# Mutating a minibinder against dTDP-4-dehydrorhamnose 3,5-epimerase

The binder covered a patch of loops, a strand and a short helical stretch on dTDP-4-dehydrorhamnose 3,5-epimerase from Actinomycetota. This surface mixed nonpolar side chains with charged groups and exposed backbone.

Target sequence: MDIHETSLHGVKLIEPTPIPDERGWFLRVFTADAYAQAGIDHTRFVQENQSRSRRGTVRGLHTRSQLSEAKLVRCARGEVFDVVVDLRPWSPTFLRWERFILDDDRHHQVFIPPGCAHGFQAVSDPADVCYRVDAYYDPALDVALAWDDPDLGVPWPLPDPILSERDQGAPSLKEILPRLTDWFGDSPP

Starting binder, 66 residues: SEEEAKEFAKLVKEALKEAEKTDDEDEIRKIFLDYINKAKNIDEKLILAFLWLAAKEEVKERKKKQ

A model of the two together, with the target as the first chain:
Amino acid sequence: MDIHETSLHGVKLIEPTPIPDERGWFLRVFTADAYAQAGIDHTRFVQENQSRSRRGTVRGLHTRSQLSEAKLVRCARGEVFDVVVDLRPWSPTFLRWERFILDDDRHHQVFIPPGCAHGFQAVSDPADVCYRVDAYYDPALDVALAWDDPDLGVPWPLPDPILSERDQGAPSLKEILPRLTDWFGDSPP
Amino acid sequence: SEEEAKEFAKLVKEALKEAEKTDDEDEIRKIFLDYINKAKNIDEKLILAFLWLAAKEEVKERKKKQ
């Protein structure tokens, strides 16, 4: 298992190593010692969620209105176009975003620190996304950011996405920008 | 400080000057993100972020007149 820095401060790319044989392959998906060496506090993860999405579905962009909730994201079946946006005002990569192809062939994972927005588009039918979080869901803290925000310019690979009402009606970057210091603070924790 | 304000004003002038050279919203975004990420403190980053959004609106207005 190899863990790399990305273009976004504190966002990490995780490359597990499958063990192949005549029957297929075996994969260690979650391994505490590798995460600890990369500075990922694996002991904080309290919940794992799974979704199944039809091709073209967009889920996101989602964040929390406080500096909490790290995510560890993978695609267990199919392929997704995964996006992380850095919303931390104190970050050297503030307002940059990065894309990742997560699939069931390379098995890449993304670690997303608190203070980022996250979303994906299913490019296969179906796509299963699994993710671990270090905070339980709190609807008072749950925030959406417009998936199609014109200022971010995320190049979603498929047109006419399938969206929830919440994601369709999400606020723009312009609308949330003045709140980011209140949510994520003035300095690194 | 007065020195920090002068440095920031210079940074803003440079960003606006570069952004004026193009009507491409992606280039404007890349220009402003570079300046935002160079800024010394959060207040300067936020001012530059709002200037980025204003510059995009100005491009939209110019395109409507064309």
């Amino acid at each position: 298992m190899d863990i790399h820095e990305t273009s976004l401060h504190g966002v990490k790319l995780i490359e597990p190593t499958p063990i192949p044989d005549e029957r297929g392959w075996f994969l260690r998906v979650f391994t505490a010692d590798a995460y600890a060496q990369a500075g990922i506090d694996h002991t904080r993860f309290v919940q794992e969620n799974q979704s199944r999405s039809r091709r073209g579905t967009v889920r996101g962009l989602h964040t929390r209105s406080q500096l909490s909730e790290a995510k560890l994201v993978r695609c267990a079946r199919g392929e997704v176009f995964d996006v992380v946006v850095d919303l931390r005002p104190w970050s050297p990569t503030f307002l940059r975003w990065e894309r990742f192809i997560l699939d069931d062939d390379r098995h890449h994972q993304v670690f997303i620190p608190p203070g980022c927005a996250h979303g994906f588009q299913a490019v296969s039918d179906p796509a299963d996304v699994c993710y671990r979080v270090d905070a339980y869901y709190d609807p008072a803290l749950d925030v959406a950011l417009a998936w199609d925000d014109p200022d971010l310019g995320v190049p979603w690979p498929l047109p006419d996405p399938i969206l929830s009402e919440r994601d369709q009606g999400a606020p723009s970057l312009k609308e949330i920008l003045p709140r980011l210091t209140d949510w994520f603070g003035d300095s690194p924790p | 400080s007065e020195e920090e304000a002068k440095e920031f004003a210079k940074l803003v002038k440079e960003a606006l000057k570069e952004a004026e050279k193009t009507d491409d919203e992606d280039e404007i975004r890349k220009i402003f993100l570079d300046y935002i990420n160079k800024a010394k403190n959060i207040d300067e980053k936020l001012i530059l972020a709002f200037l980025w959004l204003a510059a995009k609106e100005e491009v939209k207005e110019r395109k409507k007149k064309q």

The binder's second helix lay against target residues Pro92 to Arg96, while its third ran from target Pro89 past Leu177 to Asp151. All structures and outcomes were computed, and none was confirmed by experiment. Each design was made from, and compared with, the best so far, called the working design. Mutated positions always belong to the binder.

## Aspartate 23 to glutamate, alanine 49 to glycine

Asp23, in a loop, had no steady target contact, while Ala49 in the third helix rested on target Leu177. Predicted affinity fell sharply, and no reliable bound arrangement emerged. Glycine can destabilize a helix, but the contacts did not establish which mutation was responsible.

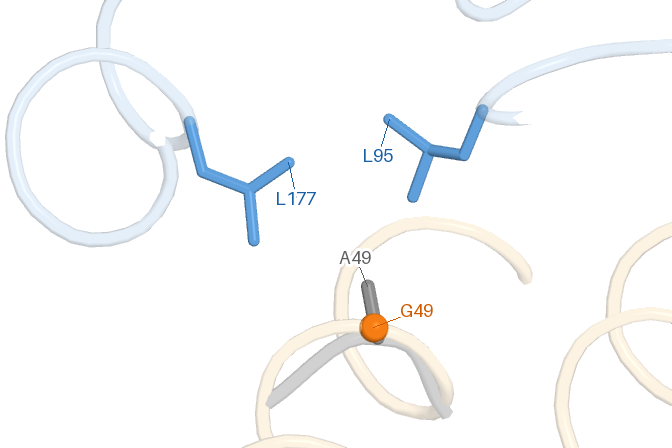
Alanine 49 to glycine near Leu95 and Leu177, with the old side chain gray, the new one orange and target residues blue. Each close-up shows one of several predicted models, with close polar atoms joined by dashes; the description keeps to bonds found in a majority of the models.

## Alanine 5 to glutamate, lysine 64 to alanine

Neither Ala5 in the first helix nor Lys64 in the third touched the target consistently. Predicted binding was essentially unchanged. The replacements also stayed clear of the interface, and the starting design was retained.

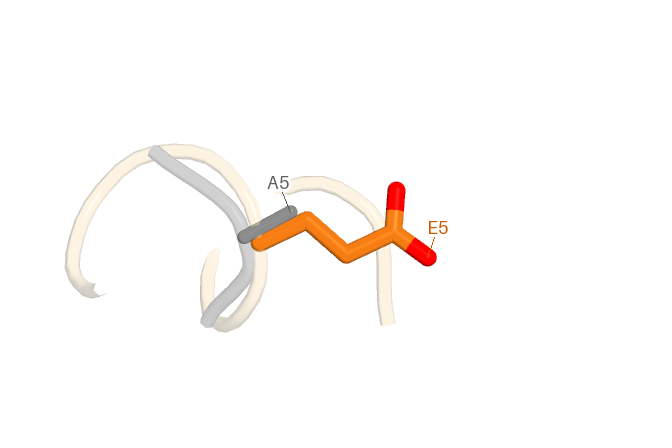
Alanine 5 to glutamate, with no target residue close enough to draw.

## Isoleucine 36 to leucine, asparagine 37 to glutamine

In the second helix, Ile36 grazed target Phe94 and Leu95. Asn37 lay against target Pro92 and Thr93 and hydrogen-bonded to Arg96 and the backbone of Pro92 and Phe94.

The modelled interaction got weaker. Leu36 behaved like isoleucine, but Gln37 kept only the bond to Arg96. Its extra methylene probably carried the amide out of register with the loop, and a new bond from the binder's Leu33 backbone to Arg96 evidently did not compensate.

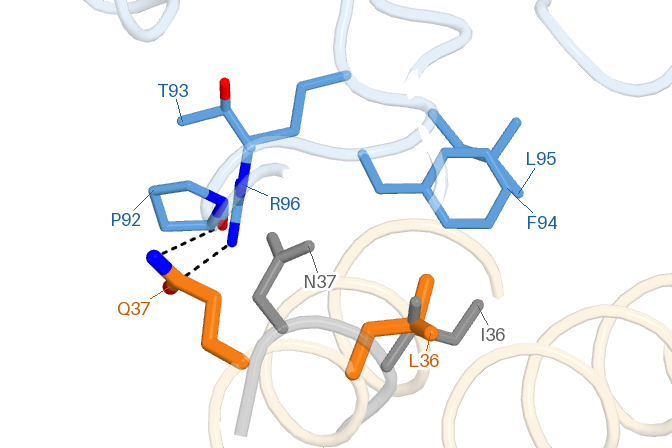
Asparagine 37 to glutamine and isoleucine 36 to leucine beside target Pro92 through Arg96.

## Glutamate 4 to alanine, lysine 45 to arginine

Glu4 lay away from the interface. Lys45, in the third helix, packed against target Phe94 and hydrogen-bonded to the backbone of Pro89 and Ser91.

The pair was predicted to improve binding and became the working design. Ala4 made no contact, and Arg45 kept the backbone bonds without the Phe94 packing. Its broad guanidinium group may suit the loop's carbonyls better, although neither mutation was tested alone.

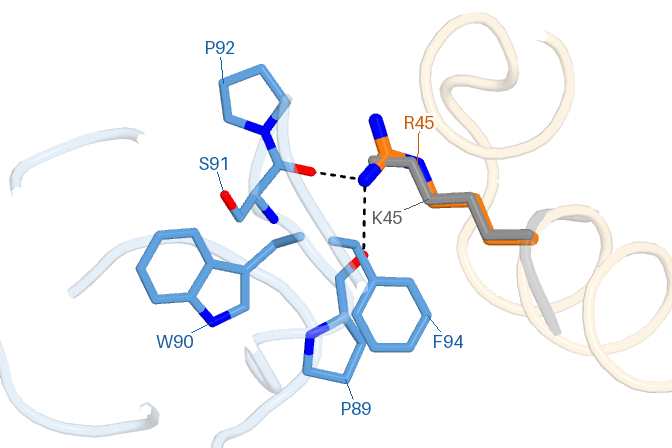
Lysine 45 to arginine beside target Pro89, Ser91 and Phe94.

## Arginine 29 to tryptophan, leucine 33 to glutamate, phenylalanine 50 to isoleucine

In the second helix, Arg29 brushed target Trp97, Asp151 and Leu152, and Leu33 covered Leu95 and Arg96. Phe50, in the third, lay on target Leu177 and Pro178.

This design scored below the working design. Trp29 packed against Leu95 and Glu33 formed a salt bridge with Arg96, but the binder's Asp34 and Asn37 lost their bonds to that arginine. Ile50 only skimmed Leu177. The new charge pair apparently displaced existing interactions while nonpolar coverage shrank at positions 33 and 50.

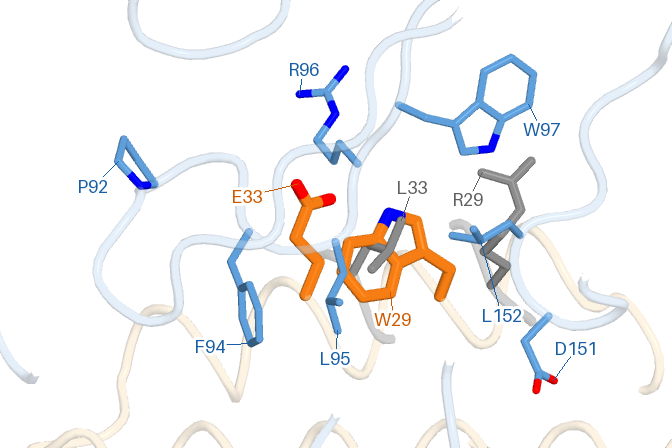
Leucine 33 to glutamate and arginine 29 to tryptophan near target Leu95, Arg96 and Asp151.

## Arginine 29 to lysine, leucine 53 to lysine

Arg29 touched the target only lightly, whereas Leu53 in the third helix nestled against target Asp151 and Lys174. The mutations were expected to hurt binding severely, and the binder could not be placed confidently. Lys53 may have brought positive charge too near Lys174 while removing a nonpolar contact.

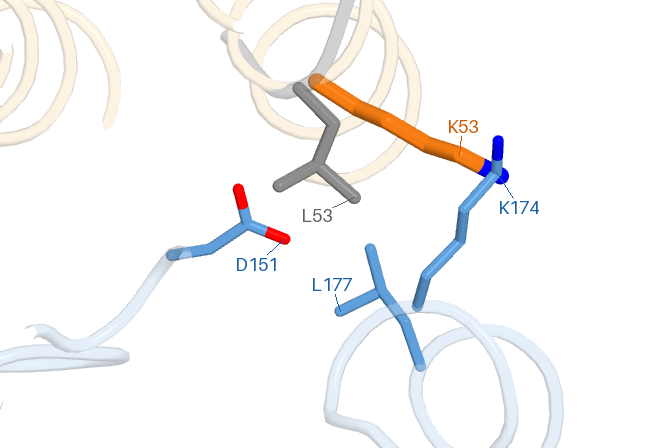
Leucine 53 to lysine, overlaid on the earlier pose, near target Asp151, Lys174 and Leu177.

## Leucine 33 to phenylalanine, leucine 53 to histidine

These leucines met different regions of the target, Leu33 at Leu95 and Arg96, and Leu53 at Asp151 and Lys174. Predicted affinity dropped steeply, leaving no dependable pose. Either rigid ring could have fitted poorly in a space shaped around leucine.

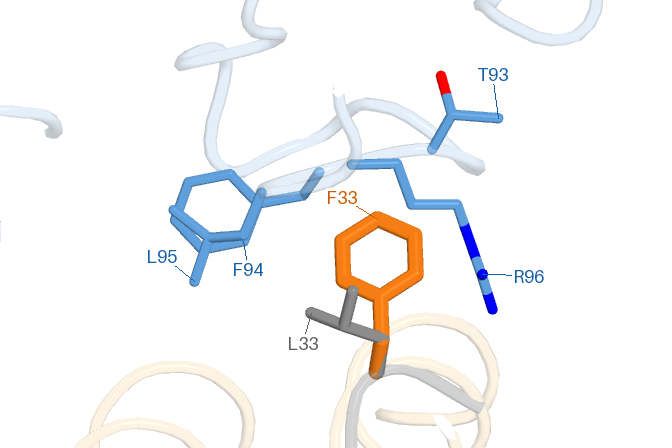
Leucine 33 to phenylalanine, overlaid on the earlier pose, beside target Thr93 through Arg96.

## Arginine 29 to tyrosine, leucine 46 to valine, phenylalanine 50 to tyrosine

Arg29 was peripheral, while the third helix's Leu46 and Phe50 rested on target Phe94 and on Leu177 and Pro178, respectively. The combination was predicted to impair binding.

Tyr29 packed against Leu95 and bonded to its backbone, and Tyr50 preserved phenylalanine's contacts. The shorter Val46, however, left Phe94, and the binder's Asn37 lost its bonds to Phe94 and Arg96. Looser packing around Phe94 was a plausible cause.

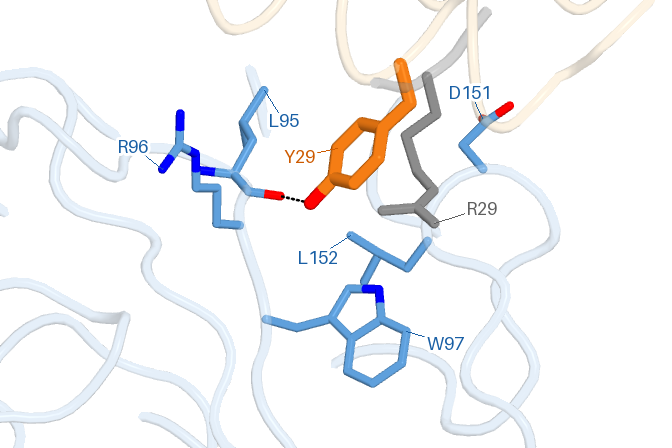
Arginine 29 to tyrosine near target Leu95, Trp97 and Asp151.

## Isoleucine 42 to glutamine, arginine 45 to tyrosine, leucine 53 to serine

Ile42, early in the third helix, touched target Pro89, Trp90 and Asp186. Arg45 bonded to the neighbouring loop backbone, and Leu53 contacted Asp151 and Lys174.

The modelled interaction became far weaker, with no credible placement. Polar replacements for nonpolar residues, together with loss of the guanidinium, probably disturbed both ends of the helix's footprint.

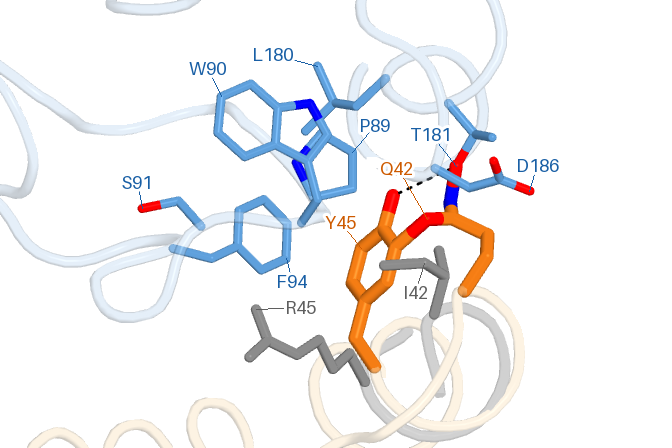
Arginine 45 to tyrosine and isoleucine 42 to glutamine near target Pro89, Trp90, Ser91 and Asp186.

## Aspartate 34 to glutamine, leucine 46 to valine

Asp34 in the second helix formed a salt bridge with target Arg96, and Leu46 lay against Phe94. Predicted affinity fell. Neutral Gln34 scarcely reached Arg96, and Val46 merely brushed Thr181. The binder's Asn37 lost the same bonds as in the earlier Val46 design, suggesting that leucine's reach helped seat this region.

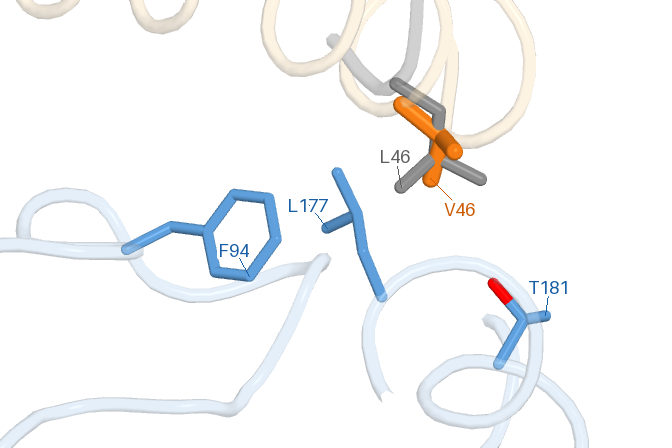
Leucine 46 to valine near target Phe94, Leu177 and Thr181.

## Aspartate 34 to glutamate, arginine 45 to glycine

Asp34 paired with target Arg96, while Arg45 bonded to the backbone of Pro89 and Ser91. These mutations were expected to hurt binding. Glu34 maintained the salt bridge, but Gly45 had no steady contact, making the missing arginine side chain the likelier cause.

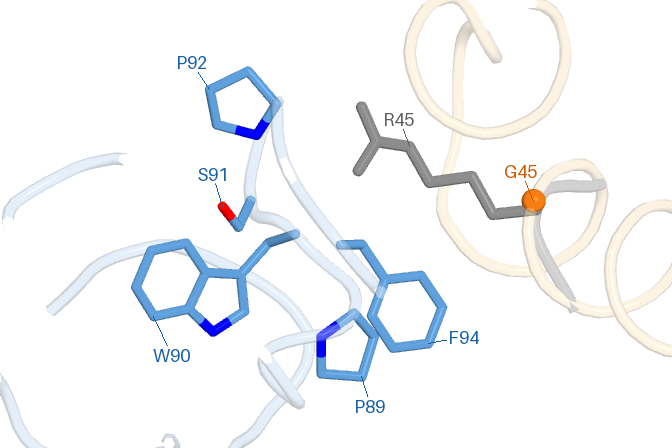
Arginine 45 to glycine beside target Pro89, Ser91 and Phe94.

## Isoleucine 36 to phenylalanine, phenylalanine 50 to tyrosine

In the working design, Ile36 packed against target Phe94, and Phe50 against Leu177 and Pro178. The new design scored far below it and lacked a trustworthy pose. Because Tyr50 had been accommodated before, crowding by the larger Phe36 was the more likely explanation.

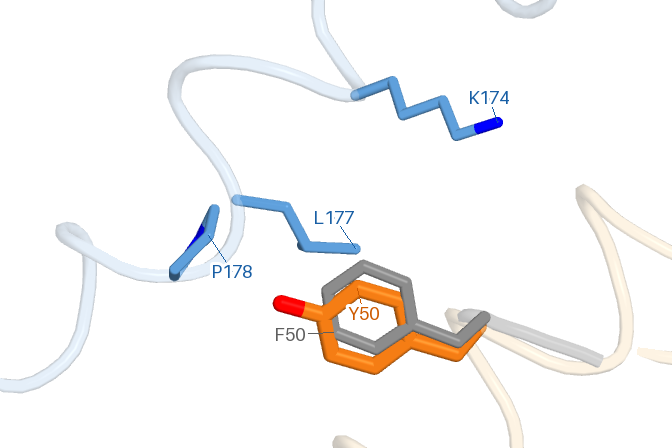
Phenylalanine 50 to tyrosine near target Lys174, Leu177 and Pro178.

## Isoleucine 42 to alanine, alanine 49 to glycine, tryptophan 52 to methionine

Along the third helix, Ile42 met target Pro89, Trp90 and Asp186, Ala49 met Leu177, and Trp52 spanned Leu95, Asp151 and Leu173. Predicted affinity rose greatly, and this became the working design.

Ala42 kept isoleucine's partners, while Gly49 and Met52 touched only lightly. The binder's Arg29 now hydrogen-bonded to the backbone of target Leu95 and Asp151. These gains came with lost bonds from Asn37 and Arg45, and with binder Glu25 approaching the like-charged Asp151.

Removing bulk may have let the binder settle more favorably. No single mutation could be credited, and Gly49 had earlier accompanied a steep predicted loss, so its effect may depend on its neighbours.

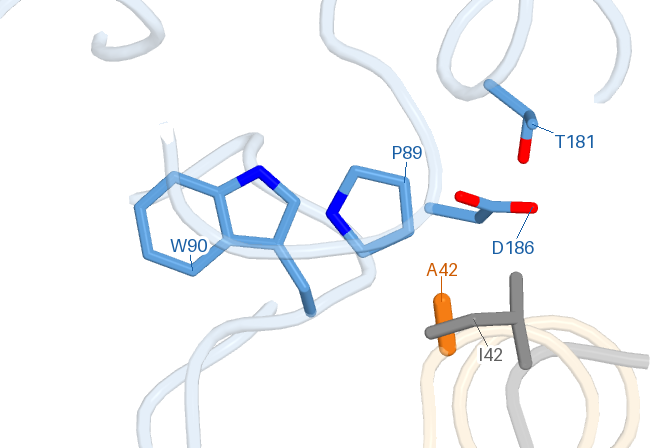
Isoleucine 42 to alanine near target Pro89, Trp90, Thr181 and Asp186.

## Phenylalanine 50 to arginine, leucine 53 to arginine

Phe50 covered target Leu177 and Pro178, and Leu53 now reached Leu177 as well as Asp151 and Lys174. The pair was predicted to impair binding drastically, and no convincing complex formed. Positive charges probably suited neither the nonpolar patch nor the nearby Lys174.

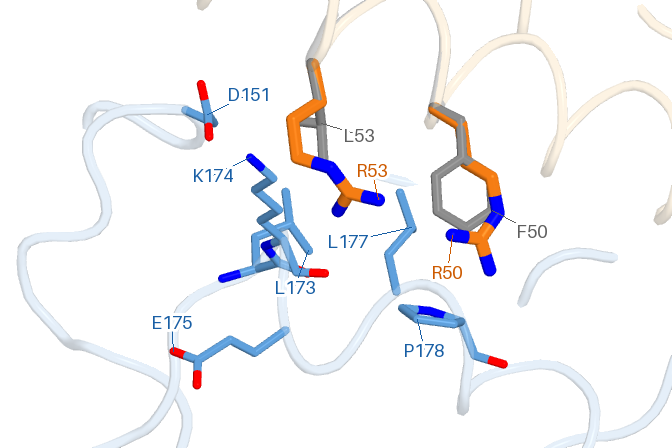
Leucine 53 and phenylalanine 50 to arginine, overlaid on the earlier pose, near target Asp151, Lys174, Leu177 and Pro178.

## Leucine 33 to threonine, alanine 42 to serine

Leu33 lay on target Leu95 and Arg96, and Ala42 on Pro89, Trp90 and Asp186. The modelled interaction weakened greatly.

Thr33 retained its packing partners, and Ser42 added hydrogen bonds to the backbone of Pro89, Trp90 and Asp186. Yet the binder's Arg29 lost its backbone bonds, and its Leu46 left target Leu177. The more polar residues may have shifted the binder at a cost exceeding the local gains.

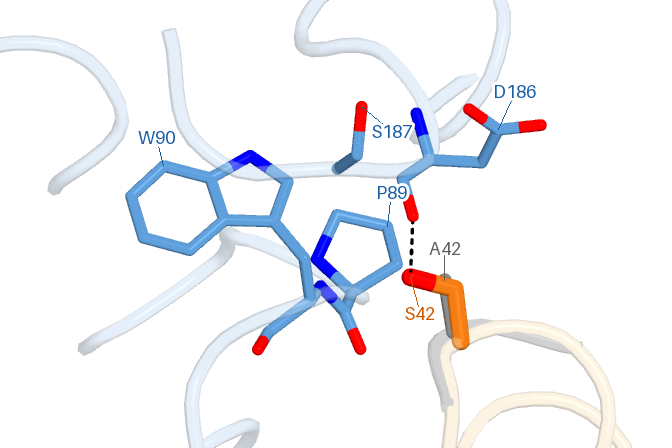
Alanine 42 to serine near target Pro89, Trp90 and Asp186.

## Isoleucine 47 to threonine, lysine 60 to arginine

In the third helix, Ile47 had no steady contact, and Lys60 just reached target Pro150 and Asp151. The modelled interaction got stronger, and both mutations were kept.

Thr47 remained off the interface. Arg60 packed against Pro150, bonded to its backbone and formed a salt bridge with Asp151, taking over from the binder's Lys56. Binder Leu53 also gained contact with target Leu173. Arginine's longer reach probably helped, though its effect was not isolated.

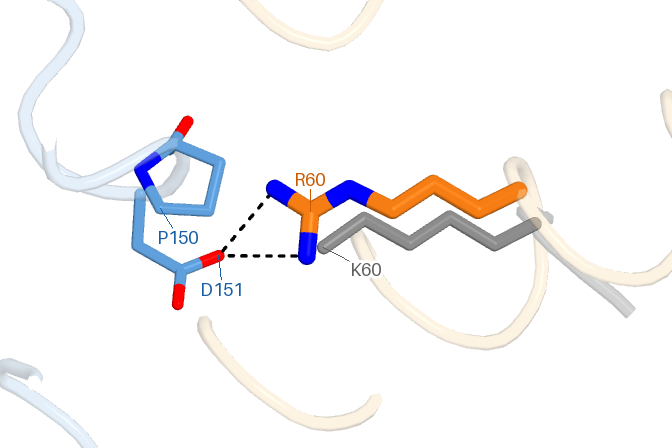
Lysine 60 to arginine beside target Pro150 and Asp151.

## The resulting binder

The best design carried Ala4, Ala42, Arg45, Thr47, Gly49, Met52 and Arg60. Its interface was confidently modelled, and its predicted binding far exceeded that of the start.

Final sequence: SEEAAKEFAKLVKEALKEAEKTDDEDEIRKIFLDYINKAKNADERLTLGFLMLAAKEEVRERKKKQ

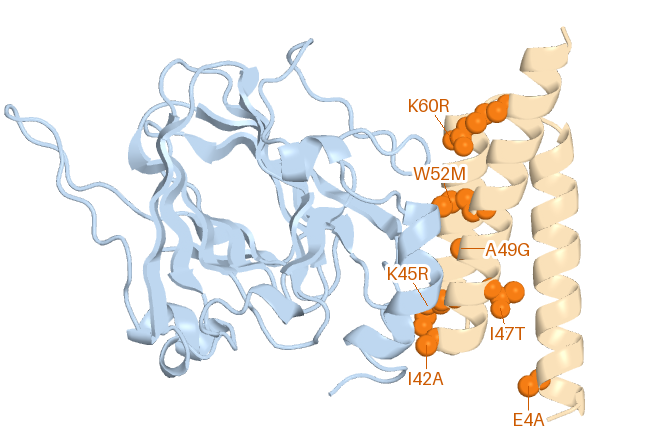
The final complex, with the target pale blue, the binder pale orange and mutated side chains as orange spheres.

## What the target favored

The predictions favored a nonpolar centre: binder Leu33 on target Leu95 and Arg96, Ile36 and Leu46 on Phe94, and Phe50 and Leu53 around Leu177. Small residues at binder positions 42 and 49 with methionine at 52 were favored as a group.

Around this centre, the preferred side chains were polar. Binder Arg29, Arg45 and Arg60 bonded to exposed target backbone, with Arg60 also pairing with Asp151. An acid at position 34 complemented target Arg96, and the short amide of Asn37 reached the backbone of Pro92.

The predictions argued against polar or charged replacements at positions 33, 42 and 53, charge at 50, extra bulk at 36, and shortening at 45 or 46. These remained inferences from combined mutations, but they repeatedly suggested that a new hydrogen bond or salt bridge was worth little when the surrounding fit suffered.